User: The target is a DUF433 domain-containing protein from Haloferacales, possibly a single domain of it, and the binder is an antibody Fv.

Target: MSVTIPVVSTPNVLGGKPRVEGTRVGVHQVGSLVREHDWSTAAVAEEFGLTADEIDAAIEYYESNPDEMEAIAAEADATRDRLTDVSRAP

Starting Fv: VH: EVQLVQSGAEVKKPGASVKVSCKASGYTFTGYTDHWVRQAPGQGLEWIGGINLRNGYAFYRRKFQGRVTMTADTSTSTVYMELSSLRSEDTAVYYCARGEIGSHDFDYWGQGTLVTVSS VL: DVQVTQSPSSLSASVGDRVTITCRSSESVYDDFYDSEFSWYLHKPGKAPQLLIYEISTRASGVPDRFSGSGSGTDFTLTISSLQPEDFATYYCQQGWGRTATFGQGTKVEIK

This is the structural model for those sequences.
């Protein structure tokens, strides 16, 4: 019962990728930091200026849409020269 | 018209605190983030931190963590930046600036507030 | 923290010259959070900074078309195609990371 902020997709914001409404913070970025790179939700909240409810909404979307998340990860890998070190969380 | 109007110049002693205000008008206050940037004499611009005005979440550059507090009063559309334990190197012009939430494009700026820390 | 190195620190040029200022970032802007989070500002003494370019290459409202931004990965450039007398100022690049922002050290452009 933690989701209170919609996840939205808009063609010209983050290339149409799902994001937390009212921000440019992508769902894939939040979900991958928590699920793939072992960040705490508190660390993500501090880094991105999100509430716990916004993080929970992003993670719920991430886990409920695995094919979309995989496609976004493949696109991000193709465009990035190197992986940014996500352990920079405080 | 979008405006950010800051409080007047301050002179402080080392160890004191200063609180600078930034009053916004001409836009929906809670739709944005307020940021603070300073410039010491002869130096470049230095970002201090910001506050998401939708939810009140403040975030600070690590260098300032523990010495800076940003707060907002929605009823007066005013943001405050308080810097404590002042040192001579904190002498600078302090600017507030507006950015969209999640963005770092500071499209409107206050006029600046000179804070002088006299030794 | 993201580090941004700007060069040159200062330059002198004549009206009509093409001016190029570069920045190098320690972090790439190409991921699903950080795409297009690179901007340029102009700052004149006694005035507030002014946004010139955002999202790498988009001119802010009212900015003349002689100002252009480009770059990718970690390397970014501001170009002034034909320097005008009013363009003397200090120019700063800036990169966002999460909710934090980092300015380059600045480039002072002086008109001969």
């Amino acid at each position: 019962m933690s989701v209170t902020i919609p996840v939205v997709s808009t063609p010209n914001v983050l290339g149409g990728k799902p994001r937390v409404e009212g921000t440019r913070v992508g769902v894939h970025q939040v979900g991958s930091l928590v699920r793939e790179h072992d960040w705490s939700t508190a660390a993500v909240a501090e880094e991105f200026g999100l509430t716990a409810d916004e993080i929970d909404a992003a993670i719920e979307y991430y886990e409920s849409n695995p094919d979309e998340m995989e496609a976004i990860a493949a696109e991000a890998d193709a465009t990035r020269d190197r992986l940014t070190d996500v352990s920079r969380a405080p | 018209e979008v405006q950010l109007v800051q409080s007047g110049a301050e002179v402080k002693k080392p160890g004191a605190s200063v609180k600078v205000s930034c009053k916004a008008s001409g836009y929906t206050f809670t739709g944005y983030t307020d940021h603070w940037v300073r410039q010491a004499p002869g130096q470049g611009l230095e970002w201090i931190g910001g506050i998401n005005l939708r939810n009140g979440y403040a975030f600070y550059r690590r260098k300032f963590q523990g010495r800076v507090t940003m707060t907002a009063d929605t009823s007066t559309s005013t943001v405050y930046m308080e810097l404590s334990s002042l040192r001579s190197e904190d002498t600078a012009v302090y600017y507030c600036a507006r950015g969209e939430i999640g963005s770092h494009d500071f499209d409107y700026w206050g006029q600046g507030t000179l804070v002088t820390v006299s030794s | 923290d993201v580090q941004v190195t700007q060069s040159p620190s200062s330059l002198s040029a004549s009206v009509g010259d093409r001016v190029t200022i570069t920045c190098r970032s320690s972090e790439s802007v190409y991921d699903d959070f950080y795409d297009s989070e690179f901007s340029w500002y102009l700052h004149k003494p006694g005035k507030a900074p002014q946004l010139l370019i955002y999202e790498i290459s988009t001119r802010a409202s009212g900015v003349p078309d002689r100002f252009s931004g480009s770059g990718s990965g970690t390397d970014f450039t501001l170009t002034i195609s034909s320097l005008q007398p009013e363009d003397f100022a200090t120019y700063y690049c800036q990169q966002g990371w999460g909710r934090t922002a980092t300015f380059g050290q600045g480039t002072k452009v002086e008109i001969k």

What is the site like?

Advisor: It spans loops and helices that mix charged and hydrophobic side chains. All structures and binding outcomes here are computed predictions, not measurements. Numbering is sequential along each chain. HC and LC mark the antibody's heavy and light chains, and unprefixed residues are the target's.

User: How does HC Y57→R + LC D35→N compare with the start?

Advisor: The start has no reliable pose, so its contacts are unknown. Predicted affinity rises, making this candidate the incumbent, on which further mutations are built. HC R57 grazes E46, while LC N35 hydrogen-bonds to Q29 and the R24 backbone. An amide can donate hydrogen bonds where aspartate cannot, which may help, but neither mutation is tested alone here.

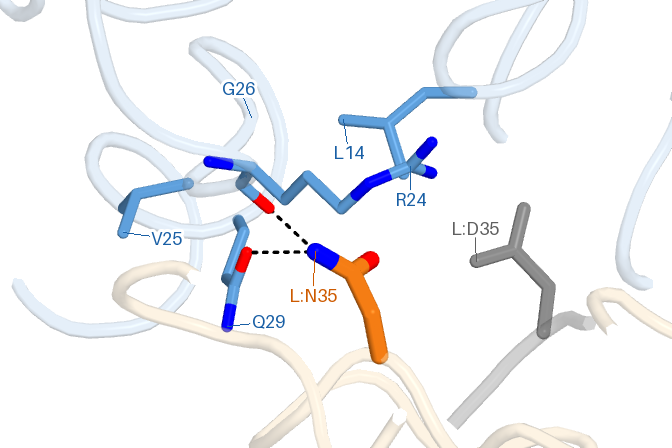
LC D35→N near R24 and Q29, with the old binder laid onto the new pose (old side chain gray, new orange, target blue). Each close-up shows one of several predicted models, with close polar atoms joined by dashes; the discussion ignores those that don't recur across predictions.

User: What about HC I101→Y?

Advisor: The isoleucine rests against T23 and shares a backbone hydrogen bond with R24. Predicted affinity falls sharply, and no dependable pose emerges. The ring is probably too bulky where the backbones meet.

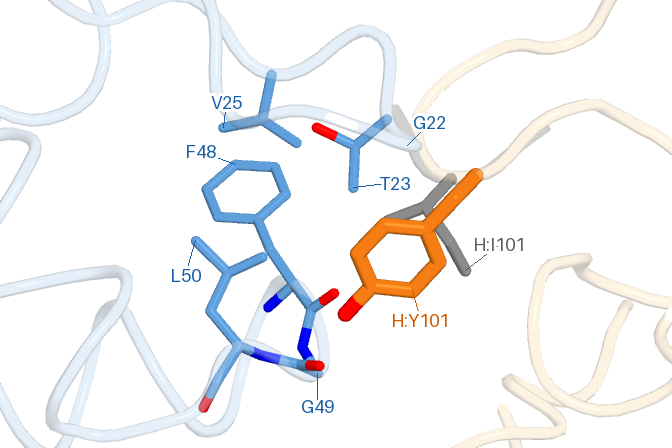
HC I101→Y, laid onto the earlier pose, near T23, V25 and F48.

User: And HC E100→M?

Advisor: The glutamate lies against R24. The predicted effect is positive, and this becomes the incumbent. Methionine covers G22, T23 and R24, and additional contacts appear, including LC F33 with W39. A flexible, nonpolar side chain seems to fit this loop better.

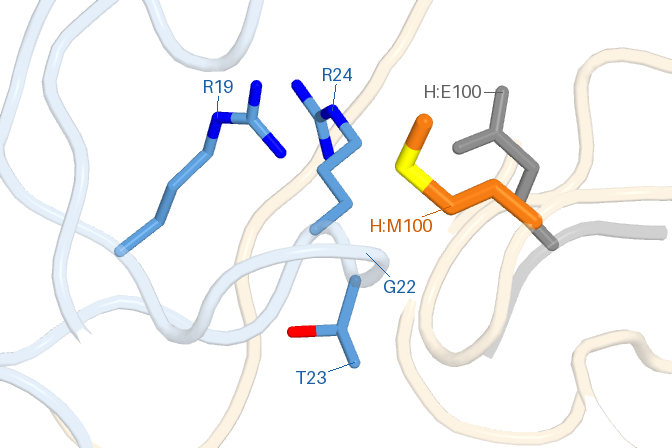
HC E100→M beside G22, T23 and R24.

User: What does HC S103→W + LC N35→L do?

Advisor: HC S103 touches R24, while LC N35 touches L14 and hydrogen-bonds to Q29. This candidate scores far below the incumbent and cannot be placed reliably. Tryptophan may crowd R24, and leucine's side chain cannot hydrogen-bond, so either could be responsible.

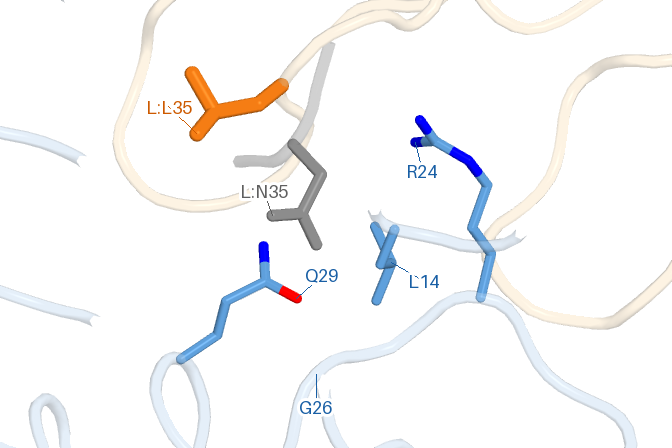
LC N35→L near L14, R24 and Q29.

User: How about HC R57→K + HC M100→E?

Advisor: HC R57 now contacts E46 and forms a salt bridge with E47, and HC M100 spans G22 to R24. Predicted affinity is lower. The pose shifts, with lysine reaching G49 and the L50 backbone, and glutamate pairing with R24. That salt bridge apparently cannot repay the lost contacts, though the two mutations' effects are entangled.

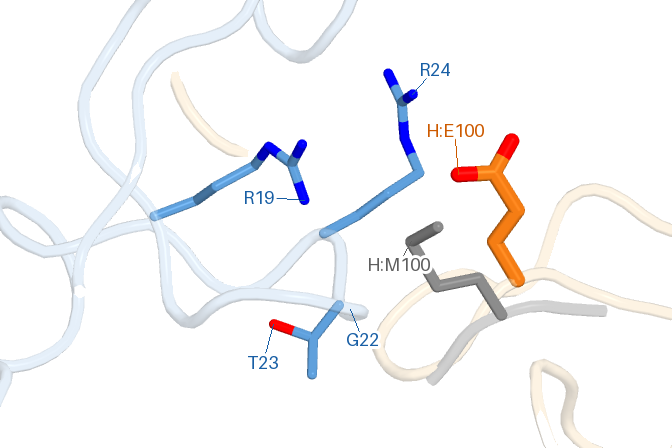
HC M100→E beside G22, T23 and R24.

User: And HC R57→Y alone?

Advisor: This removes the arginine that engages E46 and E47. It is predicted to weaken binding. Tyrosine finds no lasting contact, suggesting that arginine's charge and reach suit this acidic pair.

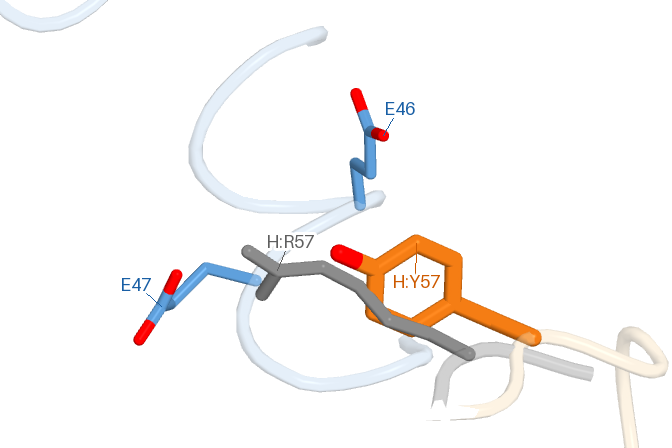
HC R57→Y near E46 and E47.

User: What happens with LC D32→E?

Advisor: The aspartate hydrogen-bonds to H37 and forms a salt bridge with R80. Predicted affinity is essentially unchanged, so the incumbent stays. Glutamate only brushes Q29 and H37, while LC N35 gains a backbone hydrogen bond to R24. The aspartate's contacts may be dispensable, or offset by that gain.

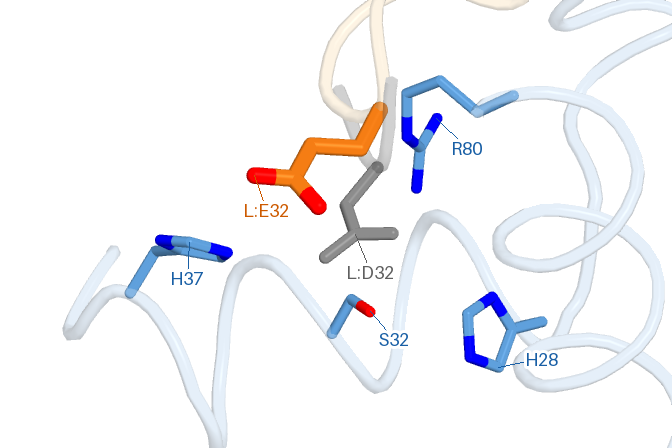
LC D32→E near H37 and R80.

User: How does LC N35→W fare?

Advisor: The asparagine sits against L14 and hydrogen-bonds to Q29. The predicted effect is negative. Tryptophan touches L14, K17, Q29 and I72, but the Q29 hydrogen bond goes, as does LC Y34's packing against E47. A small polar group seems more useful here than broad contact.

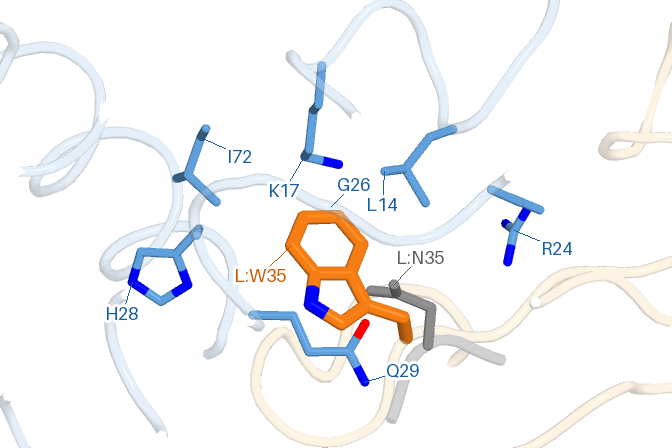
LC N35→W among L14, K17, Q29 and I72.

User: And LC E55→M?

Advisor: The glutamate touches V13, hydrogen-bonds to the L14 backbone and forms a salt bridge with R24. Predicted affinity falls. Methionine lies against L14 and R24, and HC D105 picks up a bridge to R24, but these evidently do not replace the glutamate's polar bonds.

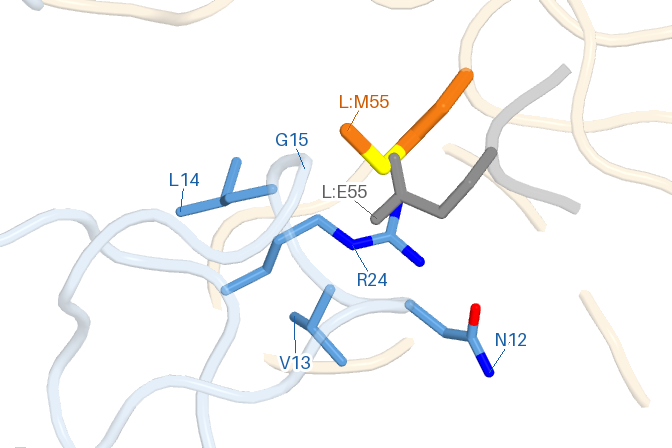
LC E55→M beside V13, L14 and R24.

User: What about HC N55→D?

Advisor: The asparagine hydrogen-bonds to the E46 backbone and contacts G49. The candidate scores below the incumbent. Aspartate just skims G49, the pose moves, and HC R57 loses its bridge to E47. Replacing a hydrogen-bond donor with a negative charge beside an acidic patch is the likely cost.

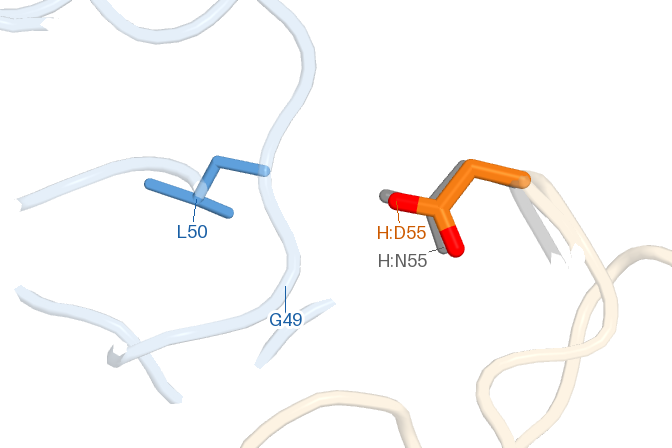
HC N55→D near G49 and L50, with the old binder laid onto the new pose.

User: What does LC E55→K do?

Advisor: It replaces the glutamate that engages V13, L14 and R24. Predicted affinity is much lower, with no trustworthy pose. Lysine probably repels R24, which fits charge reversal costing more than neutral methionine does.

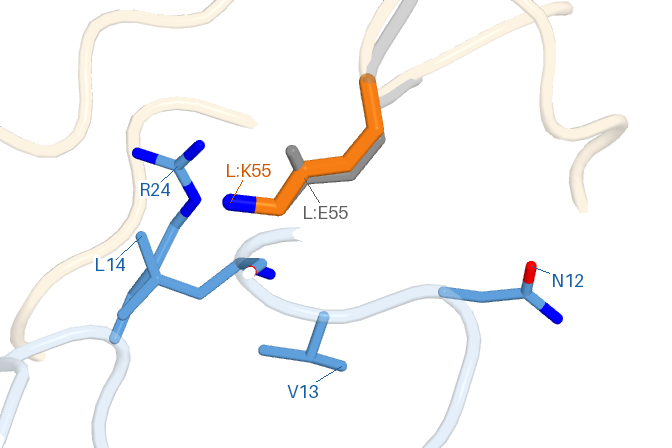
LC E55→K, laid onto the earlier pose, near V13, L14 and R24.

User: And LC Y34→R?

Advisor: The tyrosine hydrogen-bonds to E47 and nestles against E47 and F48. The mutation is predicted to weaken binding. Arginine makes no stable contact despite the nearby acid, so the ring and its hydroxyl seem to matter more than complementary charge.

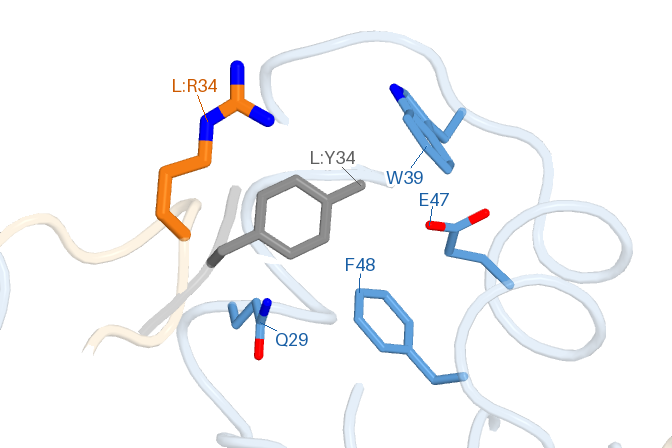
LC Y34→R near W39, E47 and F48.

User: How about LC S36→N?

Advisor: The serine's backbone hydrogen-bonds to R24. Predicted affinity is higher, and this candidate takes over as incumbent. Asparagine itself hardly meets R24, but the backbones of HC G102 and LC N35 gain hydrogen bonds to it, while LC D32 loses its bond to H37. The benefit may be indirect, through how the loops settle.

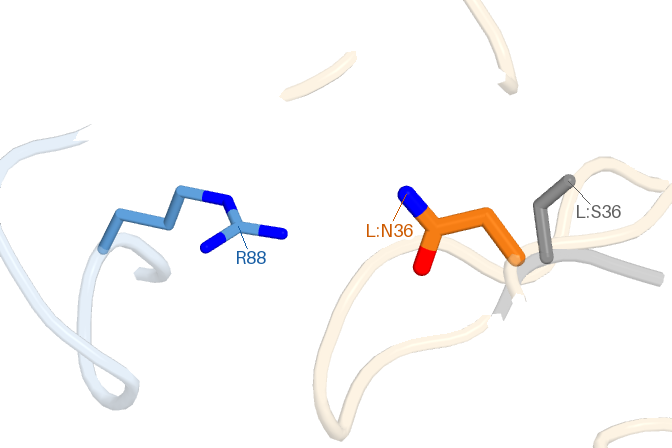
LC S36→N with R88.

User: What happens with HC M100→F + LC F33→P?

Advisor: HC M100 covers G22 to R24. LC F33 contacts L33, H37 and W39, and its backbone hydrogen-bonds to Q29. The predicted effect is strongly negative. In a shifted pose, HC F100 keeps only R24 and LC P33 only L33. Both lose packing, and proline also lacks a backbone NH, so either mutation may contribute.

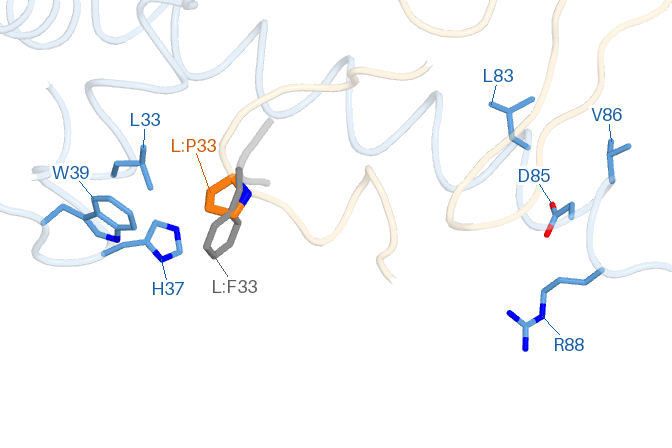
LC F33→P near the target's L33, H37 and W39.

User: And HC N55→K + LC D31→R?

Advisor: HC N55 engages G49 and the E46 backbone, while LC D31 forms a salt bridge with R88. Predicted affinity falls steeply. The pose changes, lysine meets G49 and L50, LC R31 has no steady partner, and the HC R57 bridge to E47 breaks. Repulsion from R88 and displacement of the HC loop are both plausible, and this pair cannot separate them.

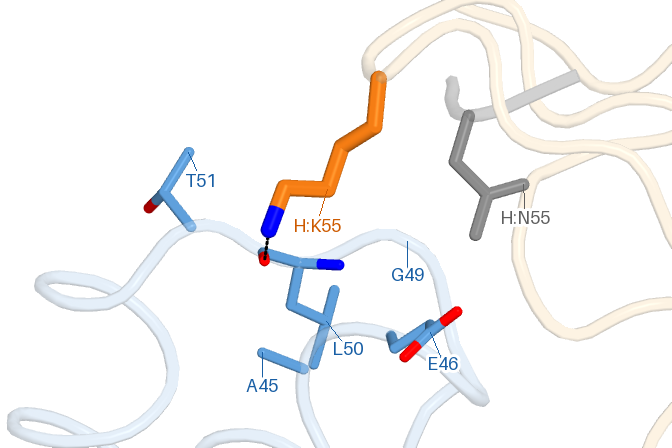
HC N55→K near E46, G49 and L50.

User: How does LC Y34→G fare?

Advisor: This removes the ring lying against E47 and F48. It scores below the incumbent. Glycine has only glancing contact with K17 and A76, and neighbouring LC F33 loses W39. As with arginine here, the missing aromatic packing is a likely cause.

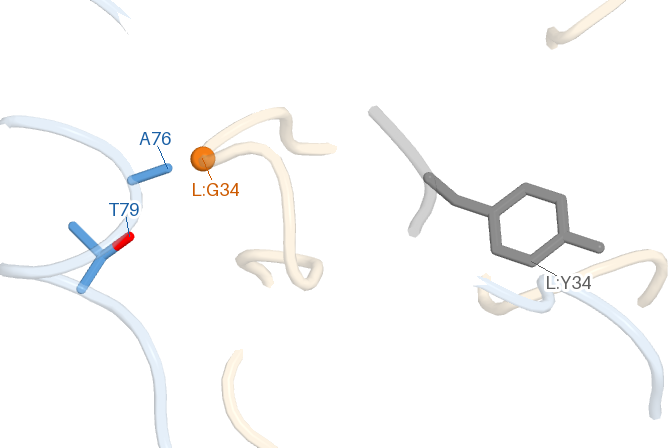
LC Y34→G near A76 and T79, with the old binder laid onto the new pose.

User: What about LC W97→R?

Advisor: The tryptophan has no persistent target contact. Predicted affinity holds about level, and the incumbent is kept. Arginine finds no partner either, suggesting a peripheral position, although some packing against W39 and N12 is lost elsewhere.

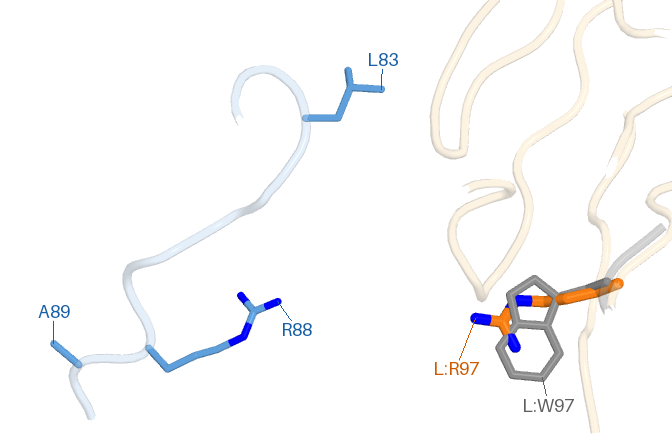
LC W97→R near L83, R88 and A89.

User: Which candidate ranks highest overall?

Advisor: The one carrying HC Y57→R + HC E100→M + LC D35→N + LC S36→N, whose predicted affinity is far higher than the start's.

Its sequence: VH: EVQLVQSGAEVKKPGASVKVSCKASGYTFTGYTDHWVRQAPGQGLEWIGGINLRNGRAFYRRKFQGRVTMTADTSTSTVYMELSSLRSEDTAVYYCARGMIGSHDFDYWGQGTLVTVSS VL: DVQVTQSPSSLSASVGDRVTITCRSSESVYDDFYNNEFSWYLHKPGKAPQLLIYEISTRASGVPDRFSGSGSGTDFTLTISSLQPEDFATYYCQQGWGRTATFGQGTKVEIK

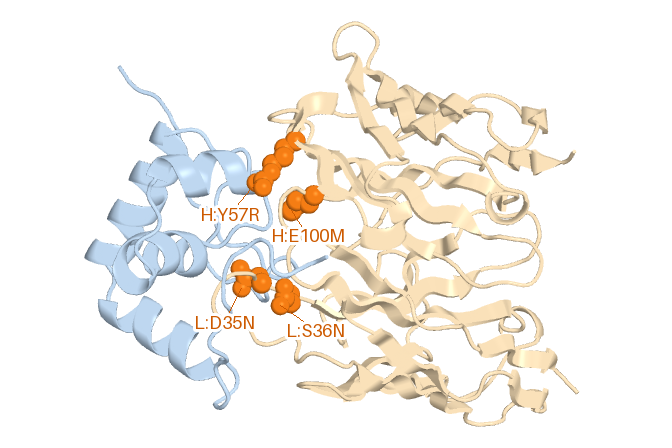
The final complex, with the target pale blue, the binder pale orange and side chains that differ from the start as orange spheres.

User: What does this target want from a binder?

Advisor: The predictions favor a close fit around R24 and its loop: flexible, nonpolar HC M100, aliphatic HC I101, backbone hydrogen bonds, and salt bridges from LC E55 and the unvaried LC E37. At E46 and E47, they favor positive HC R57 and a neutral hydrogen-bond donor, HC N55. Aromatic LC F33 covers L33, H37 and W39, while LC Y34 covers E47 and F48. Small amides suit LC positions 35 and 36, the former bonding to Q29 and the latter probably acting indirectly. LC positions 32 and 97 tolerate the substitutions tried.

The predictions disfavor placing like charges together, as with lysine at LC 55 or aspartate at HC 55. They also disfavor removing the ring at LC 34 or adding a bulky one at HC 101 or LC 35, even where the larger side chain touches more of the target.